# Side-chain replacements in a minibinder against ribosomal protein mL53

The starting design is an 89-residue helical minibinder modelled against mL53, a large ribosomal subunit protein from leotiomyceta. Nothing here has been measured: every structure and every effect on binding is a prediction.

Target sequence: MITKFMTEISTKFNPFSPTARSARLFLSLLPPNARQTIQIKTTLLPRTSKEPSSLSVKFKDGKEMNLDCEKLGIKSLTEEVDRHSRKLQKQADLTDG

Starting design: SKKYLKQLAKEYKEFMQELADNYREFLIKQKKEGNKISKEEIYMIRDWMEDDYEEVFKNQKLTKEEREKLIKKMNKKIRKEFEEIIDLL

The predicted pose of the binder on its target:
Amino acid sequence: MITKFMTEISTKFNPFSPTARSARLFLSLLPPNARQTIQIKTTLLPRTSKEPSSLSVKFKDGKEMNLDCEKLGIKSLTEEVDRHSRKLQKQADLTDG
Amino acid sequence: SKKYLKQLAKEYKEFMQELADNYREFLIKQKKEGNKISKEEIYMIRDWMEDDYEEVFKNQKLTKEEREKLIKKMNKKIRKEFEEIIDLL
Repeated sequence: MITKFMTEISTKFNPFSPTARSARLFLSLLPPNARQTIQIKTTLLPRTSKEPSSLSVKFKDGKEMNLDCEKLGIKSLTEEVDRHSRKLQKQADLTDG
Repeated sequence: SKKYLKQLAKEYKEFMQELADNYREFLIKQKKEGNKISKEEIYMIRDWMEDDYEEVFKNQKLTKEEREKLIKKMNKKIRKEFEEIIDLL
């Protein structure tokens, strides 16, 4: 998981729901230093909430990615955020050169 | 590597503690709002946190013995946190 280009991570999940695993696990897999550079917000949804578990990631280029954690597992969530980070890495490499 | 293992354990313990604090505040709020929460439901959340950190340590470059030691240590701390939560509720 590439966190270099992230500025904000917001997760919402129902702690009583088995379908919240990917949202919980995304938080747990963050590298140790991510809290120093990324604003992390966790919202725990009550059992009665109709809101699905979700992940929002804001990047340094201003892109905001919103992902449905009810449909996407941890591998898919990671791939979606890494795809955009790799695009930003390629752009950074070109401007250094 | 023993220094690396201790640093890794410390850092993930701090992440676990923050999430456990969030669960504690949430569960206290649910009780205050009239939502009854069973011990079985709290144990379910505990067990899922244990599963999550088992997955976290599987993603680290660790020997089997190193990984098992970290998982055991983390599970002990998680269980302590959730017993404290049960005592508050």

The binder meets the target with its first two helices and the loop between them. Binder Tyr23, Phe26, Ile37, Met44, Ile45 and Trp48 gather around the target loop carrying Pro15 and Phe16. Further along helix 2, binder Asp52, Glu55, Val56 and Asn59 follow the target helix from Arg24 to Leu29, while Glu11 and Phe15 on helix 1 reach target Pro32 and Arg35. Binder Glu18, Glu41 and Asp52 form salt bridges with target Arg35, Arg47 and Arg24, respectively.

Each mutant is built from and compared with the baseline, the best design so far. All replacements are in the binder.

## Tyr23Glu

Introduced into the baseline, Tyr23Glu produces a large predicted loss in binding. The tyrosine, on helix 1, rests against target Phe13, Pro15 and Leu44; with glutamate, the binder cannot be placed reliably on the target. This nonpolar patch probably suits a ring far better than a carboxylate, which is costly to remove from water.

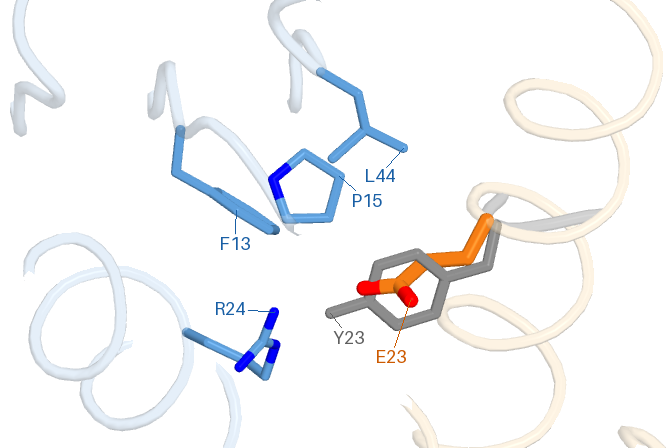
Tyr23Glu near target Phe13, Pro15, Arg24 and Leu44, with the old side chain gray, the new one orange and target residues blue. Throughout, dashed lines are the polar contacts of just the one model drawn; the text goes by what most predictions agree on, which may be fewer bonds.

## Tyr12Met

Predicted affinity after Tyr12Met stands above that of the baseline. This helix 1 position only grazes the target, near Ser28, Leu29, Leu30 and Pro32 as tyrosine and near Ser28, Leu30 and Arg35 as methionine. Elsewhere, binder Tyr4 gains contact with target Pro32, and binder Glu11 hydrogen-bonds to the backbone of target Asn33. The flexible methionine may let the helix settle differently. This mutant becomes the baseline.

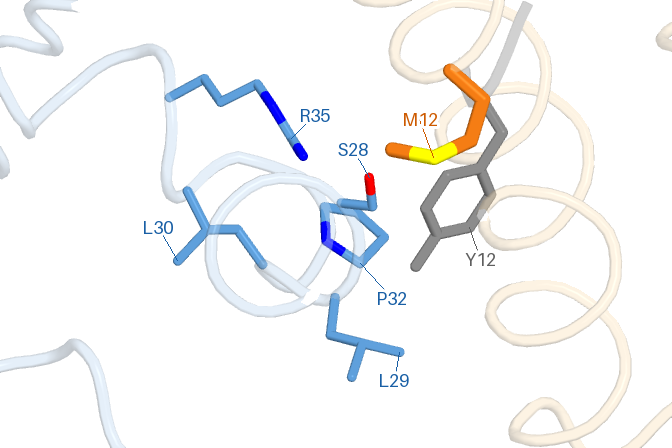
Tyr12Met beside target Ser28, Leu29, Leu30, Pro32 and Arg35.

## Met12Tyr, Phe15Gln and Lys77Phe

For Met12Tyr, Phe15Gln and Lys77Phe together, the binding outlook is likely positive. The restored Tyr12 now lies against target Pro32. Its helix 1 neighbor Phe15 touches target Leu27, Ser28 and Arg35, whereas glutamine keeps Arg35 and hydrogen-bonds to the backbone of target Leu30. Position 77, on helix 3, has no stable contact in either form.

Binder Tyr53 also gains target Ser28, while binder Tyr4 and Leu8 leave Pro32 and the Glu11 hydrogen bond disappears. An amide plausibly suits exposed backbone, but no single replacement can take the credit. All three enter the baseline.

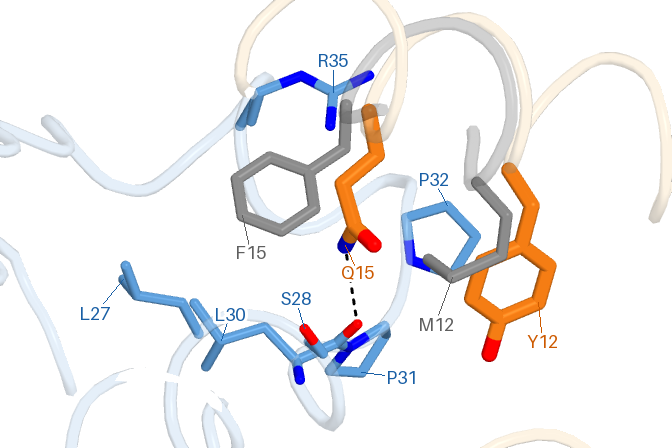
Phe15Gln and Met12Tyr near target Leu27, Ser28, Leu30, Pro32 and Arg35.

## Ile28Val

Given Ile28Val, the mutant is expected to roughly equal the baseline in binding. Neither side chain at this helix 1 position engages the target, and added packing between binder Glu18 and target Arg35 brings no evident benefit. Isoleucine stays.

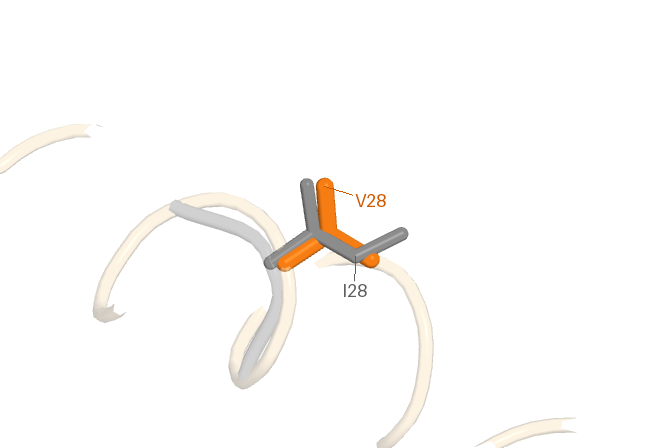
Ile28Val, with no target residue close enough to draw.

## Glu41Gly

Glu41Gly produces essentially no net change in predicted binding. The helix 2 glutamate touches target Phe16 and pairs with target Arg47, while glycine merely brushes Phe16. Binder Tyr23 also loses target Phe13. The salt bridge seems dispensable, perhaps because water competes well for both charges. The baseline is unchanged.

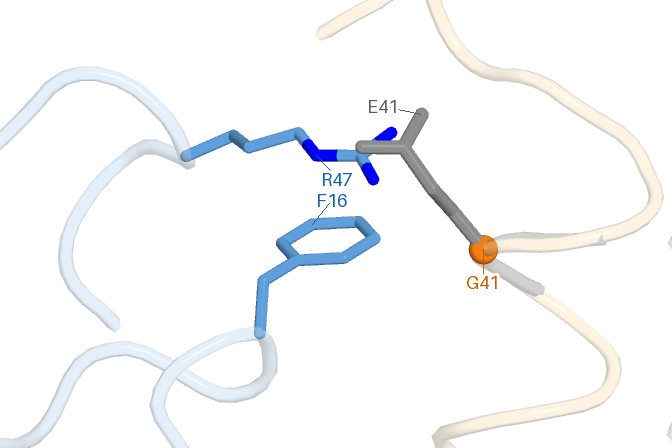
Glu41Gly beside target Phe16 and Arg47.

## Glu14Gln

Computed affinity after Glu14Gln is about level with the baseline. The glutamate, on helix 1, only skims target Arg35, and glutamine makes no lasting contact. So marginal a charge apparently contributes little, and the replacement is not kept.

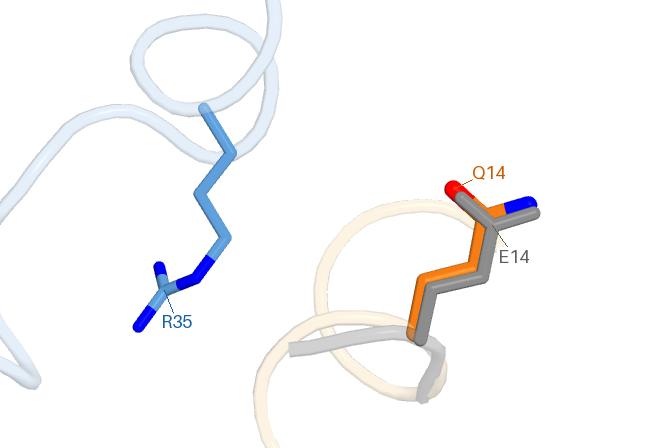
Glu14Gln near target Arg35.

## Tyr43Leu

The binding outlook for Tyr43Leu is likely neutral. Although it sits on helix 2 next to interface residues, position 43 holds no steady contact with the target as either a ring or an aliphatic chain. Tyrosine remains.

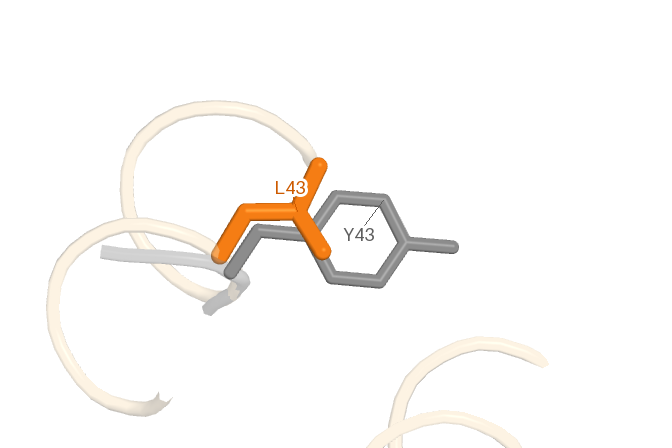
Tyr43Leu, with no target residue near enough to show.

## Phe26Leu, Leu27Ala and Met44Asn

Given Phe26Leu, Leu27Ala and Met44Asn, the mutant is expected to fall short of the baseline. On helix 1, leucine at 26 retains target Pro15, Phe16 and Leu44 but misses Leu45 and Pro46, which the ring reaches. Ala27 gives up a light touch on target Phe16, and Asn44 on helix 2 loses methionine's packing there. Binder Tyr23 again leaves target Phe13. Thinner nonpolar cover is a plausible cause, though the replacements cannot be separated. The set is discarded.

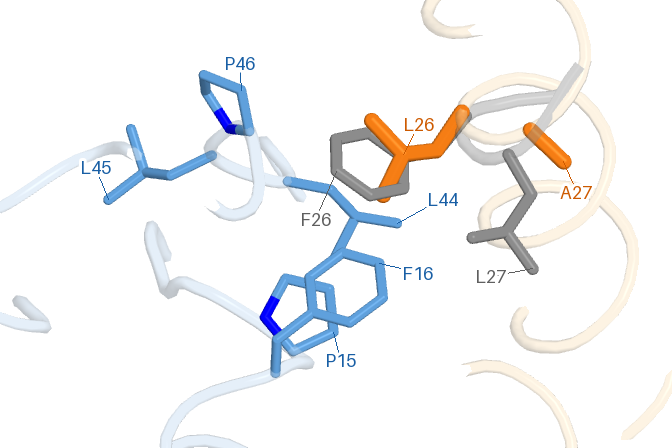
Phe26Leu and Leu27Ala near target Pro15, Phe16, Leu44, Leu45 and Pro46.

## Ile45Tyr

Introduced into the baseline, Ile45Tyr leaves predicted binding about the same. Isoleucine on helix 2 contacts target Pro15 and Phe16; tyrosine keeps Pro15 and trades Phe16 for Phe13 and Arg24. Binder Asn22 gains target Thr42, but binder Tyr23 and Met44 lose target Phe13 and Phe16, respectively. The larger ring appears to redistribute packing without improving it, so isoleucine stays.

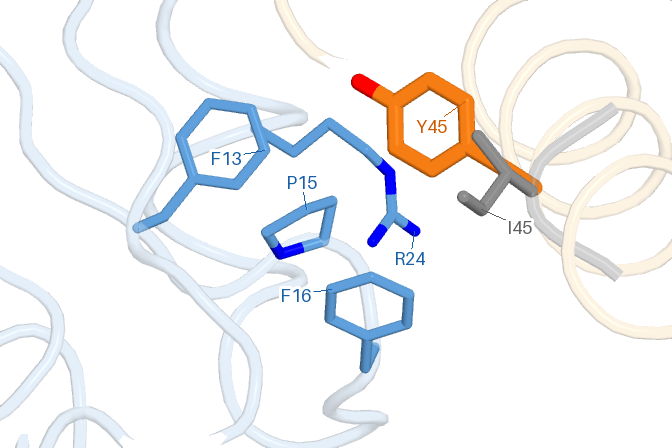
Ile45Tyr among target Phe13, Pro15, Phe16 and Arg24.

## Glu41Phe

Predicted affinity after Glu41Phe stands below that of the baseline. The ring lies against target Phe16 and Arg47 without the salt bridge, and binder Tyr23 loses target Phe13. Glycine gives up that bridge and that contact with no clear penalty, so the likelier problem is a bulky, nonpolar group at this charged edge. Glutamate is retained.

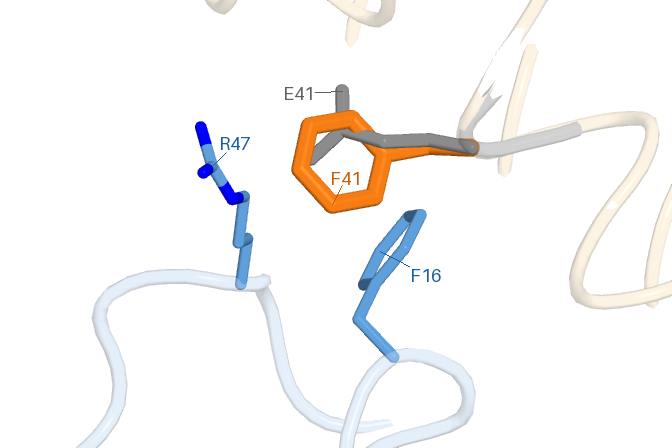
Glu41Phe against target Phe16 and Arg47.

## Phe26Tyr, Glu41Lys and Tyr53Glu

The binding outlook for Phe26Tyr, Glu41Lys and Tyr53Glu is likely strongly negative. Tyr26 preserves the ring's packing and adds hydrogen bonds to the backbone of target Leu45 and Arg47. Lys41 still touches target Phe16 but replaces the partner of Arg47 with a like charge. Glu53, on helix 2, loses target Ser28.

Binder Asp52 gains a salt bridge with target Arg21, yet binder Tyr12, Gln15 and Tyr23 lose their links to target Pro32, Leu30 and Phe13. Repulsion and lost packing may both contribute; new polar contacts do not guarantee a better design. None of these replacements is kept.

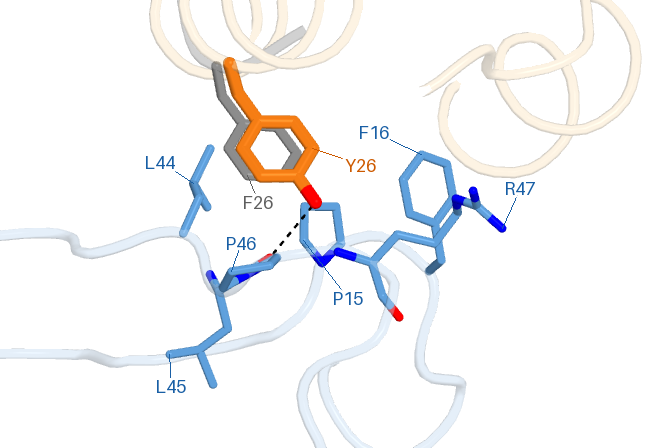
Phe26Tyr near target Pro15, Phe16, Leu44, Leu45, Pro46 and Arg47.

## Leu27Met

Given Leu27Met, the mutant is expected to bind about as well as the baseline. Binder Leu27 makes only glancing contact with target Phe16, and methionine makes none that persists, suggesting that this contact matters little. Leucine stays.

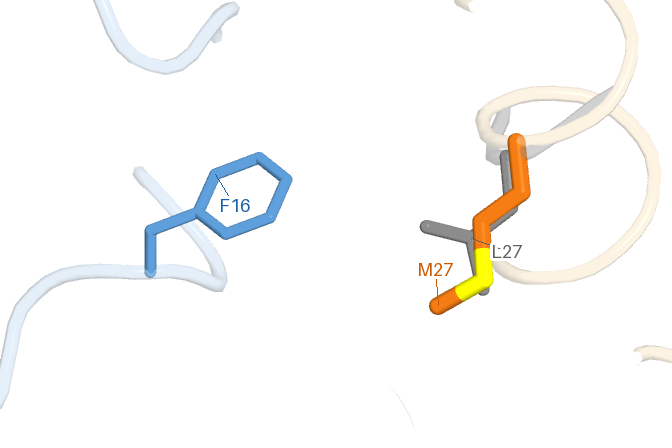
Leu27Met near target Phe16.

## Ile37Leu

Ile37Leu produces no appreciable change in modelled binding. Both isomers reach from the binder's loop to target Phe16, which seems to accept either branching pattern. The baseline keeps isoleucine.

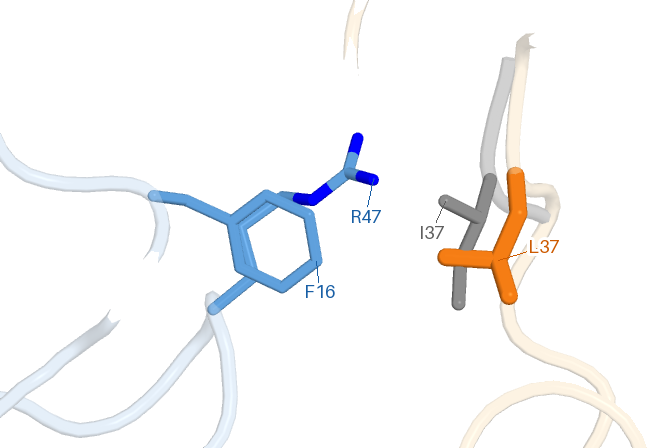
Ile37Leu beside target Phe16 and Arg47.

## Gln30Ile, Ile45Leu and Glu55Gln

Predicted affinity after Gln30Ile, Ile45Leu and Glu55Gln lies below the baseline. Position 30, on helix 1, exchanges a faint contact with target Pro46 for packing on Phe16, while binder Ile37 loses Phe16 and Tyr23 loses target Phe13. Leu45 keeps target Pro15 and Phe16. Gln55, on helix 2, keeps target Leu25 and adds a hydrogen bond to Arg21. Ile30 may displace its neighbor, but the contacts identify no clear cause. The mutant is set aside.

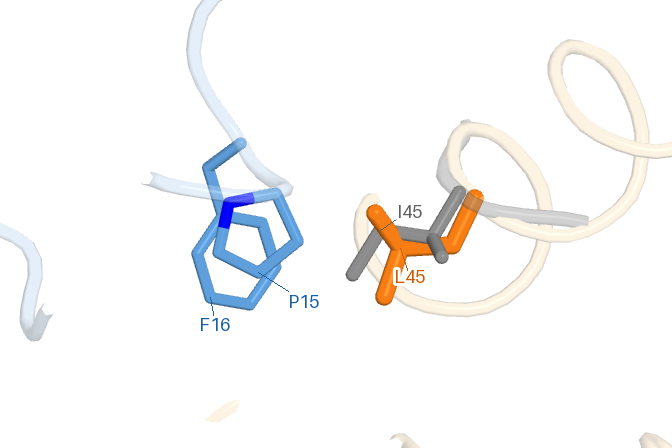
Ile45Leu against target Pro15 and Phe16.

## Glu11Ala, Gln15Met and Ile45Leu

For Glu11Ala, Gln15Met and Ile45Leu, the binding outlook is likely negative. Ala11 still touches target Pro32, and Leu45 again keeps target Pro15 and Phe16. Met15 contacts target Pro32 and Arg35 but cannot supply glutamine's hydrogen bond to Leu30, and binder Tyr23 loses target Phe13. Reduced polarity on helix 1 may matter, although Ile45Leu is shared with the previous mutant and is equally suspect. The baseline stands.

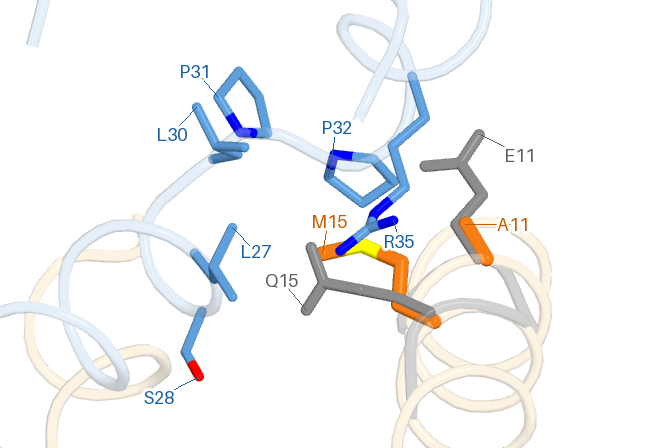
Gln15Met and Glu11Ala near target Leu30, Pro31, Pro32 and Arg35.

## Tyr12His

Given Tyr12His, the mutant is expected to bind less well than the baseline. Histidine exchanges packing on target Pro32 for a hydrogen bond to the backbone of target Ser28, and binder Gln15 loses its bond to target Leu30. Binder Tyr4 and Leu8 return to Pro32, and Glu11 to target Asn33. Much the same contacts accompany the predicted gain with Tyr12Met, so they cannot by themselves decide the outcome. Position 12 may prefer a more hydrophobic side chain, and tyrosine stays.

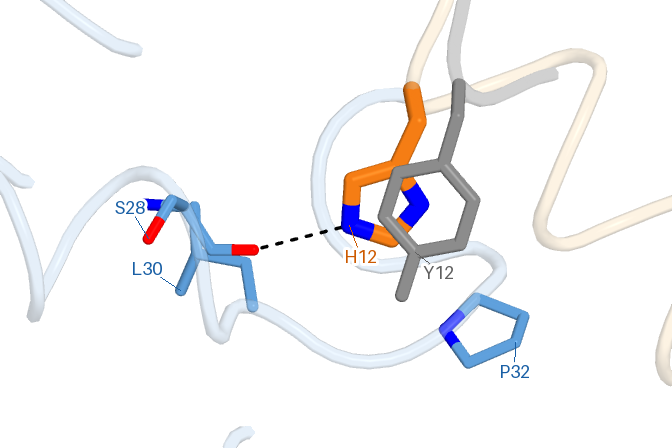
Tyr12His beside target Ser28, Leu30 and Pro32.

## Tyr12Phe, Gln15Met and Gln30Arg

Introduced together, Tyr12Phe, Gln15Met and Gln30Arg produce a large predicted loss in binding. Phe12 maintains contact with target Pro32, Met15 again trades the bond to target Leu30 for packing on Pro32, and Arg30 settles against target Pro46. A positive charge near target Arg47 could be unfavorable, but these modest contact changes do not explain the size of the loss. The set is not carried forward.

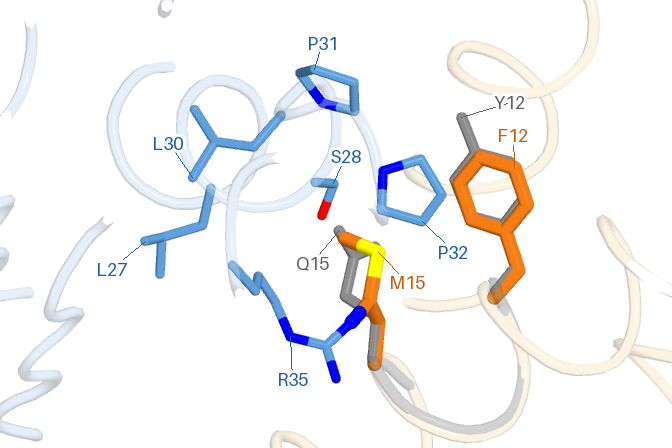
Gln15Met and Tyr12Phe near target Ser28, Leu30, Pro32 and Arg35.

## Val56Ala

Predicted affinity after Val56Ala stands above that of the baseline. Alanine preserves valine's contacts with target Ser28 and Leu29, and the backbone of binder Asp52 gains a hydrogen bond to Ser28. The smaller side chain may let helix 2 approach more closely, and alanine also favors helix formation. Binder Gln15 loses its bond to target Leu30, so that bond is apparently not essential. This mutant becomes the baseline.

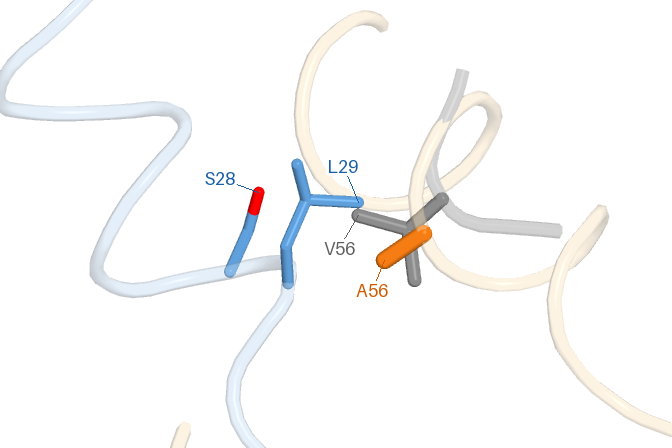
Val56Ala against target Ser28 and Leu29.

## What mL53 wants from a binder

The best design overall carries Phe15Gln, Val56Ala and Lys77Phe, with position 12 back at tyrosine. It is predicted to bind far better than the start, through a confidently modelled interface.

Final design: SKKYLKQLAKEYKEQMQELADNYREFLIKQKKEGNKISKEEIYMIRDWMEDDYEEAFKNQKLTKEEREKLIKKMNKFIRKEFEEIIDLL

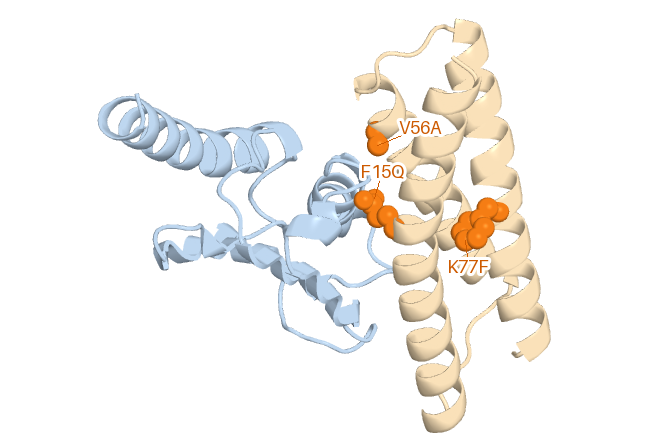
The final complex, with the target pale blue, the binder pale orange and side chains that differ from the start as orange spheres.

The predictions favor generous nonpolar cover around target Pro15 and Phe16. Binder Tyr23 has the strongest support, and Phe26, Ile37, Met44, Ile45 and Trp48 complete the cluster, although Trp48 is never varied. Position 37 tolerates leucine and position 45 tyrosine.

Along the target helix, they favor a small side chain at binder position 56, with Asp52 paired to target Arg24 and Tyr53 against Ser28. Near target Pro32 and Arg35, the preferred combination is Tyr12 with polar Gln15, though the separate contributions of Gln15 and the noncontacting Phe77 remain unresolved.

The predictions argue against glutamate at binder position 23, phenylalanine at 41 and histidine at 12. More tentatively, since the evidence comes from combined replacements, they discourage positive charges near target Arg47, thinner packing around Phe16, and methionine at binder position 15 or leucine at 45.